# Shaping a minibinder against an integron gene cassette protein

Our target is an integron gene cassette protein from Enterobacterales. The site we are looking at is assembled from strands, loops and a little helix, and it mixes aromatic side chains with acidic ones. Facing it is a minibinder of 69 residues, which makes contact mainly through its first two helices.

Here is the target: MKYSYRVTKYKNSDGSDDVHSAPGEWTSFFDVGDKVDINDYTEVENQYVDFVIKACSFFSVNECKLKDVEINSDVDYLNDQRVKVGLISEVVRNILREKAWCKLVSDSLEFHFGYDFYMYFLSREDPMRFFNELKSPLTVKKYVSPYL

And here is the starting binder: SERIRRQERAVKEEMGAKGFEHYEIHKVLRLIEKSKPSDENVEEILEIIRNGEADEETHERILAVLRAV

In silico complex, binder last:
């Protein structure tokens, strides 16, 4: 992929170009009921899901393949499994909730996932028009995915 | 389980403070999920992190403890 970006919920309020959690800010599904309530968590989770769905729509991606699949909980994903974009939301939620880990791969887009709600968006074509049309509250910064 | 989450949080914090890369930390966390180490195993890992540098040698030693579980 020619273009690589990092997508996070974090804001850079200290004036640096580095994007990370603030002290005490929640970073995982397991903070629900402690640092964040389920409703505020879900609002942010929906932003990530929405980003993936809208990227696929904008670049005419109808299906992704699951790559490098690791299972932590009760889901039955397989490596090389194909998932239609109409069903991708549940896969993204399960990755963000750490029930599984994998890449979402197509010919023109990839999504890679770290921990702490770091998502990486890779595209074959320049995504700047997509970013300009997307009204997402997520922070998008040019960044080479460490999961290549 | 709550034990695994506590272990992951501790290792993530210590590796992060040491300056390990996100990918390196993530690989260790995934192996904790897979191997289900005891608290004693994780304390050994934490000592390795504390006494080492954020380098490949230290990272491999951490992984070796988990692979032996």
């Amino acid at each position: 992929m020619k273009y690589s970006y990092r997508v996070t919920k974090y804001k850079n309020s200290d004036g640096s170009d580095d994007v990370h959690s603030a002290p005490g800010e929640w970073t995982s599904f397991f903070d629900v009921g402690d640092k964040v309530d389920i409703n505020d968590y879900t609002e942010v989770e929906n932003q990530y899901v929405d980003f993936v769905i809208k990227a696929c729509s904008f670049f005419s991606v109808n299906e992704c393949k699951l790559k490098d699949v690791e299972i932590n909980s009760d889901v039955d994903y397989l490596n090389d499994q194909r998932v239609k974009v109409g069903l991708i939301s549940e896969v993204v939620r399960n990755i963000l909730r750490e029930k599984a880990w994998c890449k979402l791969v197509s010919d023109s887009l990839e999504f890679h996932f770290g921990y702490d709600f770091y998502m990486y968006f890779l595209s074959r074509e320049d995504p700047m028009r997509f970013f300009n049309e997307l009204k997402s509250p997520l922070t998008v910064k040019k960044y080479v995915s460490p999961y290549l | 389980s709550e034990r695994i989450r506590r272990q992951e949080r501790a290792v993530k914090e210590e590796m992060g403070a040491k300056g390990f890369e996100h990918y390196e930390i993530h690989k260790v966390l995934r192996l904790i999920e897979k191997s289900k180490p005891s608290d004693e195993n994780v304390e050994e890992i934490l000592e390795i992190i504390r006494n080492g540098e954020a380098d490949e040698e230290t990272h491999e030693r951490i992984l070796a403890v988990l692979r032996a579980v």

Every structure and every verdict on binding that follows is computed, and none is measured. We compare each design with the baseline, meaning the best design so far, and an edit is carried forward only if it improves on that baseline.

## The aromatic patch at Trp101 and Tyr115

We begin in the binder's second helix with His26Trp, which is expected to give a weaker binder. The histidine lies against target Trp101, Gly114, Tyr115 and Tyr147, and hydrogen bonds to Tyr147. With tryptophan, the prediction no longer settles on a binding arrangement. Probably the larger ring cannot fit this niche while preserving the hydrogen bond. We keep His26.

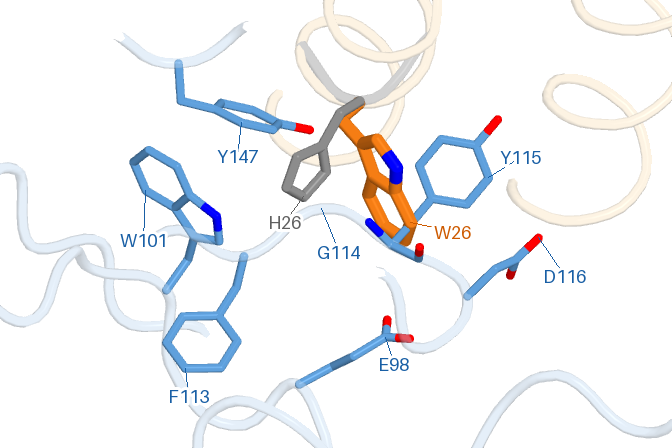
His26Trp is laid onto the earlier pose, with the old side chain in gray, the new one in orange, and target residues including Trp101, Tyr115 and Tyr147 in blue. Each close-up shows one of several predicted models, with close polar atoms joined by dashes; the text goes by what most predictions agree on, which may be fewer bonds.

One turn along, we try Leu29Phe, and again we expect a weaker binder. Leucine rests on target Tyr115, whereas the phenylalanine design has no dependable placement. You might imagine that an aromatic ring would suit a tyrosine partner, but rings need room and a suitable angle, and this spot may offer neither. Leucine stays.

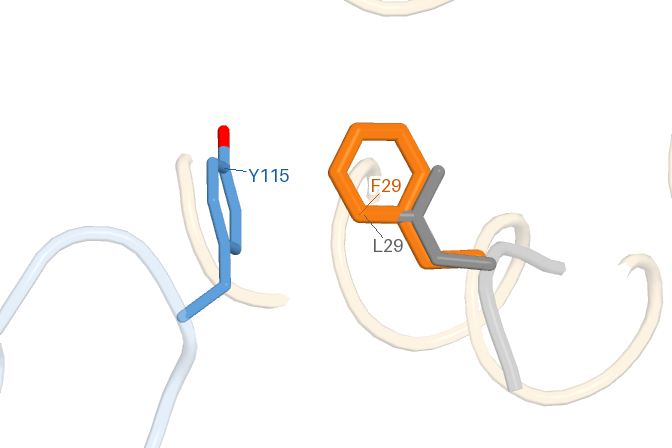
Leu29Phe is shown beside target Tyr115.

## Where the first helix meets Phe30, Glu98 and Asp116

Now to the first helix. The Arg5Val design is expected to be a weaker binder. Arginine touches target Phe30 and forms a salt bridge with target Glu98, and with valine it is unclear how the chains meet. Valine is short, uncharged and a modest helix former, so lost reach, lost charge or a less stable helix could each contribute. We set it aside.

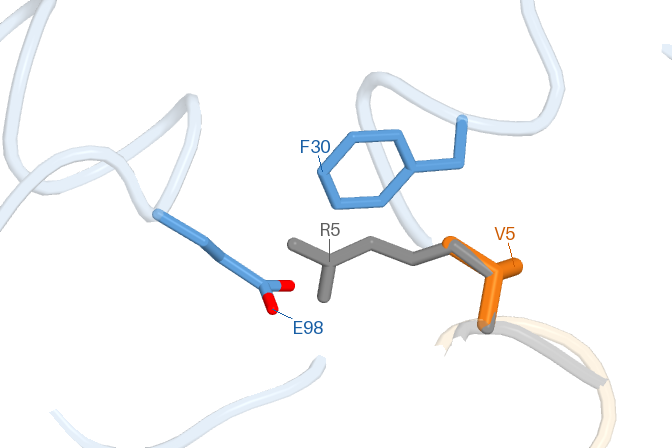
Arg5Val is laid onto the earlier pose, near target Phe30 and Glu98.

What about Lys12Arg? The prediction is a weaker binder. Lysine lies along target Tyr115 and pairs with the negative charge of target Asp116. Arginine keeps the positive charge, yet yields no reliable complex. Its broad, flat tip may fit poorly where lysine's small amino group sits, and the baseline keeps lysine.

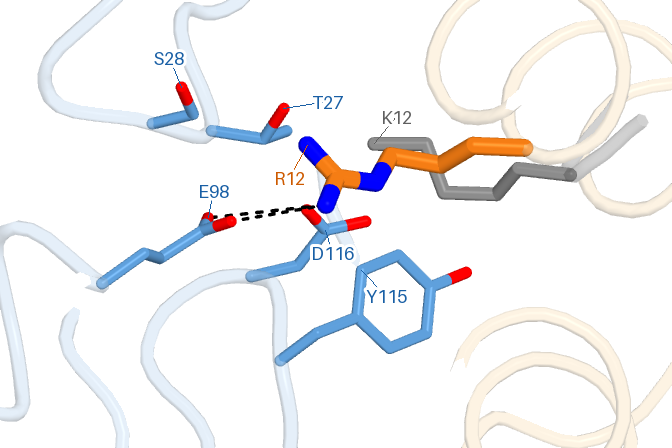
Lys12Arg appears among target Thr27, Ser28, Glu98, Tyr115 and Asp116.

With Arg5Pro, we also expect a weaker binder. Proline cannot reproduce arginine's salt bridge to target Glu98, and the model is too uncertain to tell us whether the contact with Phe30 survives. Proline also lacks the backbone hydrogen used in helical bonding, so it may disturb the first helix. The starting design is still our baseline.

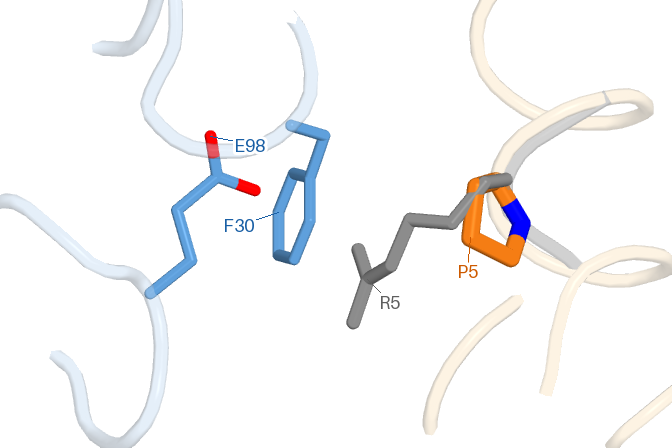
Arg5Pro is overlaid on the earlier pose, with target Phe30 and Glu98.

Next comes Glu8Tyr, and this design is expected to be a stronger binder. The binder's glutamate holds a negative charge close to target Glu98. Tyrosine instead rests against Glu98 and hydrogen bonds to it. The likely benefit is twofold: a repulsion disappears, and a favorable contact takes its place. We carry Glu8Tyr forward as the new baseline.

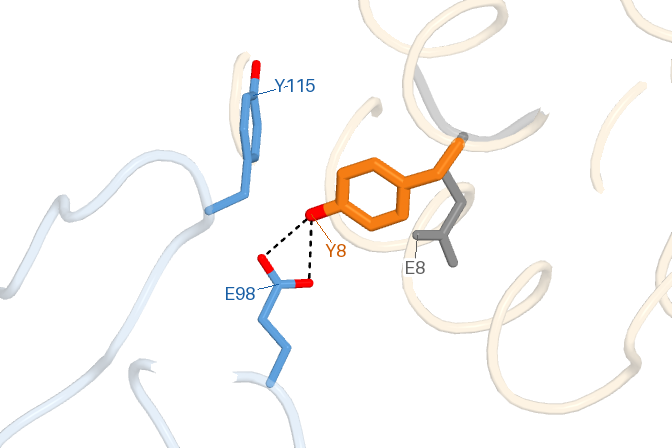
Glu8Tyr is shown with target Glu98 and Tyr115.

## Tyr115 and the surrounding rim

On that baseline, Ile25Met is expected to make a much weaker binder. Isoleucine, in the second helix, presses on target Tyr115, while methionine leaves the docking unresolved. Both are hydrophobic, so shape seems to matter here. A compact, branched side chain may support the ring better than a long, flexible one. We retain Ile25.

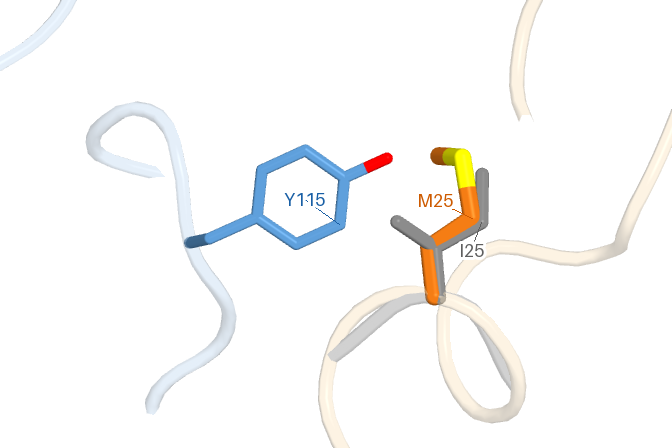
Ile25Met is laid onto the earlier pose, next to target Tyr115.

Then we have Arg30Val, for which predicted binding is about the same. Arginine forms a salt bridge with target Glu70 and leans on target Trp101. Valine touches target Asp18 instead, with the binder sitting in a different pose. Because we are comparing different arrangements, the tie does not show that arginine's contacts are dispensable in the original one. The baseline keeps Arg30.

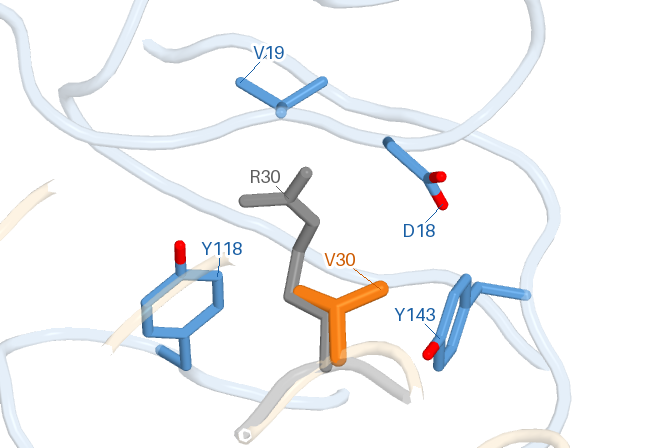
Arg30Val is shown with the old binder laid onto the new pose, alongside target Asp18, Val19, Tyr118 and Tyr143.

Back in the first helix, Tyr8Met gives what we expect to be a much weaker binder. Tyrosine offers target Glu98 both packing and a hydrogen bond, and with methionine no convincing complex emerges. Methionine is also neutral, which suggests that tyrosine does more than remove a negative charge. Its ring, its hydroxyl or both seem to count, so it stays.

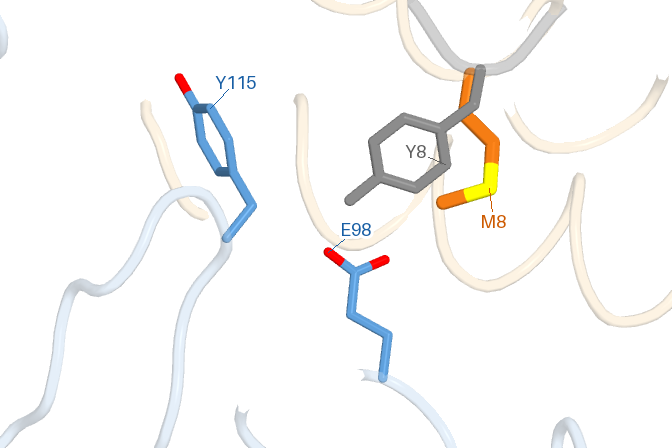
Tyr8Met appears beside target Glu98 and Tyr115.

The Tyr23Ile design is expected to be a weaker binder. This binder tyrosine lies against Pro146 and Tyr147 in a target loop, and the isoleucine version cannot be placed with any certainty. Flat aromatic rings often sit well on proline and on other rings, and isoleucine probably cannot cover the same surface. We keep Tyr23.

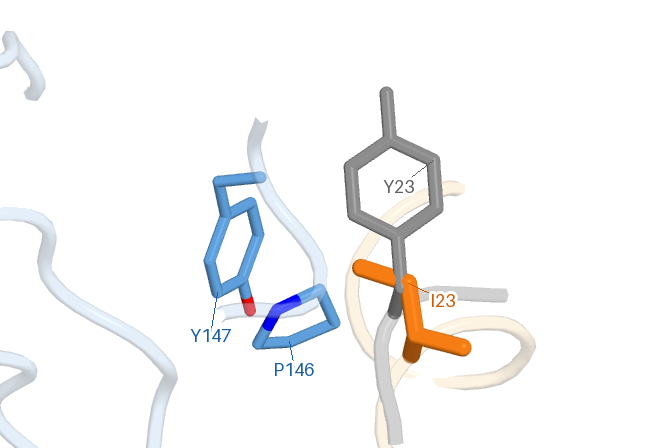
Tyr23Ile is shown with target Pro146 and Tyr147.

We now revisit Lys12Arg with Tyr8 in place, and the expectation is a much weaker binder. Here lysine nestles against target Tyr115 and Asp116 and makes its salt bridge to Asp116. Arginine once more leaves the binding mode in doubt. Seeing this in two backgrounds supports the idea that the position needs lysine's shape as well as its charge, and lysine remains.

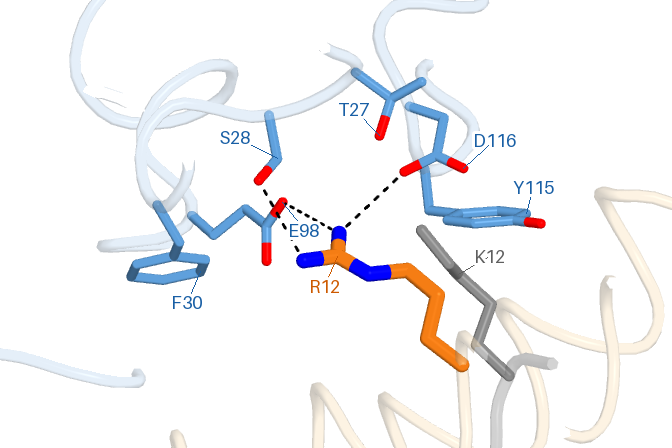
Lys12Arg is shown among target residues including Thr27, Phe30, Tyr115 and Asp116.

## Across the site, from Asn72 and Phe30 to Tyr115

Farther along the second helix, Glu33Leu is expected to produce a much stronger binder. Glutamate touches target Asn72 and hydrogen bonds to it, but also sits near the like charge of target Glu98. Leucine gives up that hydrogen bond and fits against Phe30, Asn72 and Glu98.

The first helix responds too. Binder Arg5 gains a hydrogen bond to the backbone of target Val32 and a salt bridge to target Asp34, and binder Tyr8 now reaches Phe30. Relief of repulsion and better packing around Phe30 plausibly outweigh the lost bond. Our baseline becomes Glu8Tyr/Glu33Leu.

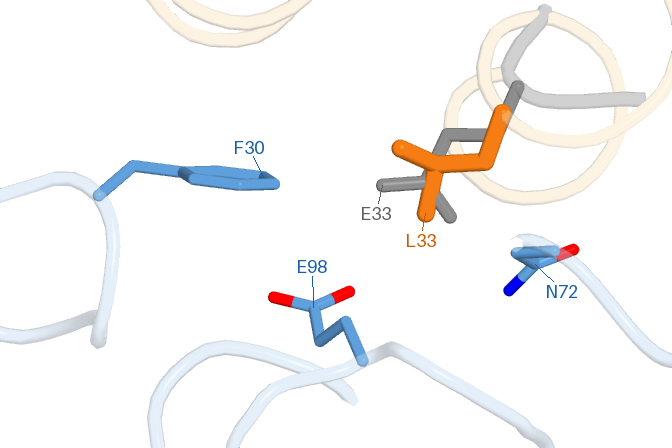
Glu33Leu appears with target Phe30, Asn72 and Glu98.

From Ile25Ala, we expect a much weaker binder. Where isoleucine meets target Tyr115, alanine touches target Trp26, as binder Lys12 and His22 now do as well. Lys12 picks up a salt bridge to target Asp31, but loses its hydrogen bond to Thr27 and its contact with Tyr115. Binder Arg5 loses its bridge to target Asp34. Isoleucine's bulk seems to help hold the neighboring contacts in position, so we leave it there.

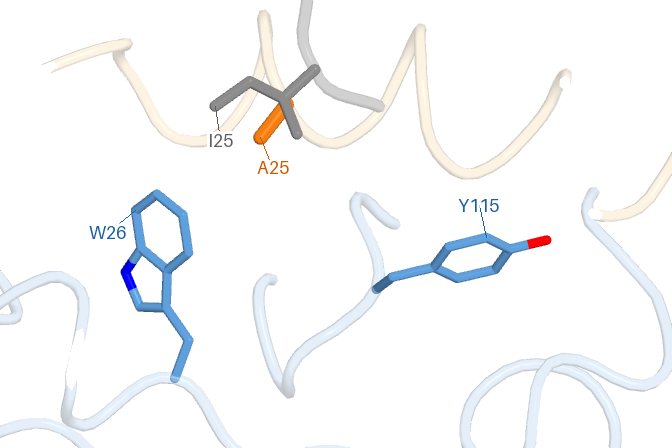
Ile25Ala is shown with target Trp26 and Tyr115.

Now consider Arg5Ile, which is expected to be a stronger binder. In this baseline, arginine rests on target Phe30, hydrogen bonds to the backbone of Phe30 and Val32, and pairs with Asp34. Isoleucine keeps only the packing against Phe30. Meanwhile, binder Arg9 gains a hydrogen bond to the Phe30 backbone, giving up its own packing on that residue and its salt bridge to Asp34.

Why does isoleucine help when valine and proline do not? The contacts alone don't settle it. Isoleucine may cover the ring better, but those earlier designs also carry Glu8 and Glu33, where arginine's positive charge near target Glu98 may matter more. We add Arg5Ile to the baseline.

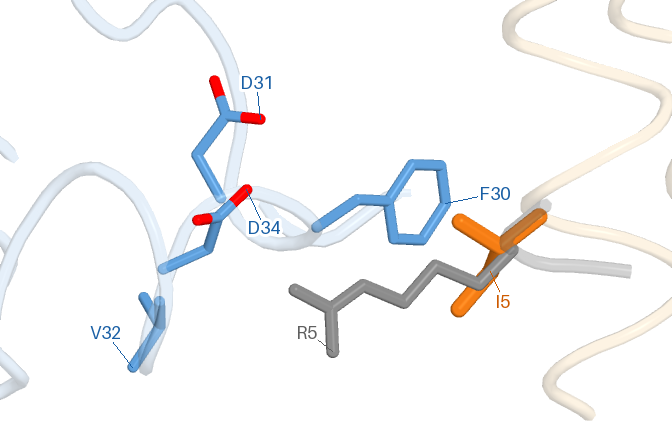
Arg5Ile appears beside target Phe30, Asp31, Val32 and Asp34.

With Lys34His, expected binding is essentially unchanged. Lysine only grazes target Asn72. Histidine makes a hydrogen bond to the backbone of target Ile71, while binder Lys12 loses its bond to target Thr27. The gain and loss may cancel, or this edge position may simply matter little. We do not carry the edit forward.

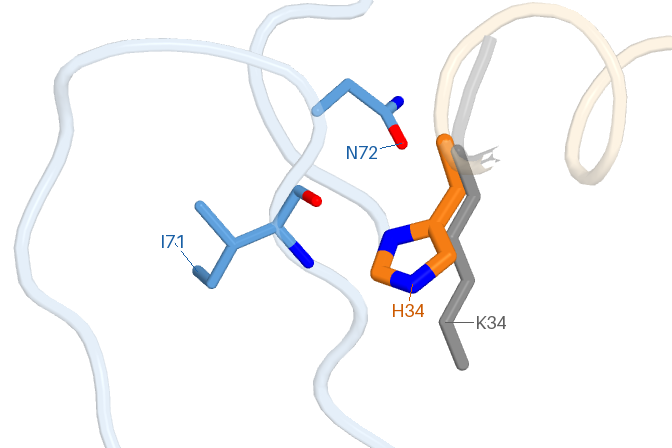
Lys34His is shown with target Ile71 and Asn72.

Tyr8Glu restores the starting residue, and the result is expected to be a much weaker binder. Tyrosine's packing against target Phe30 and Glu98 goes, along with its hydrogen bond to Glu98, and a negative charge returns beside that acid. Evidently Ile5 and Leu33 do not make up for this, and Tyr8 stays.

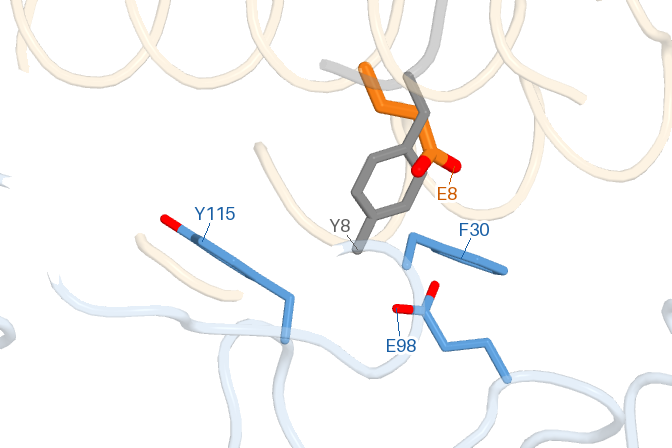
Tyr8Glu appears with target Phe30, Glu98 and Tyr115.

## The interface as a whole

The best design overall is Arg5Ile/Glu8Tyr/Glu33Leu. It is expected to be a much stronger binder than the start, and its interface is predicted with confidence.

Its sequence is: SERIIRQYRAVKEEMGAKGFEHYEIHKVLRLILKSKPSDENVEEILEIIRNGEADEETHERILAVLRAV

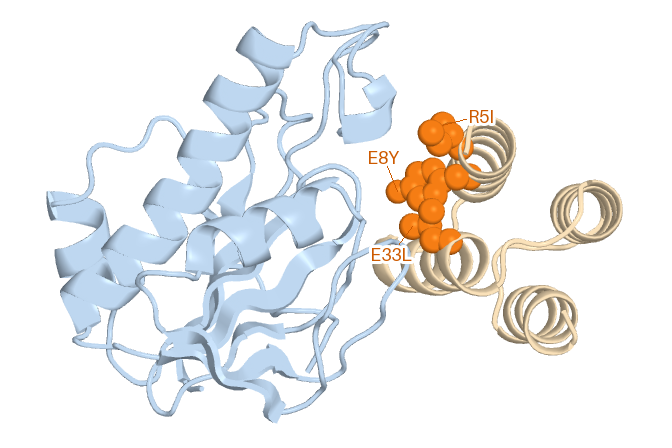
The whole complex is shown with the target in pale blue, the binder in pale orange, and the side chains that differ from the start as orange spheres.

So what does this target want? On the aromatic patch, the predictions favor closely matched shapes: binder His26 among the rings and bonded to target Tyr147, the branched Ile25 and Leu29 on target Tyr115, and an aromatic residue at position 23 against target Pro146 and Tyr147. At position 12 they favor lysine, paired with target Asp116. Binder Arg9, His22 and Lys36 add hydrogen bonds to the target's backbone, though no edit tests them, and the edits at positions 30 and 34 show no clear preference.

Around target Phe30 and Glu98, the predictions favor neutral side chains that pack well: tyrosine at binder position 8, with its hydrogen bond to Glu98, leucine at 33 and, once those are present, isoleucine at 5. They argue against acids near Glu98, against proline at position 5, and against assuming that a similar side chain will do around Tyr115, where even conservative swaps are expected to weaken binding.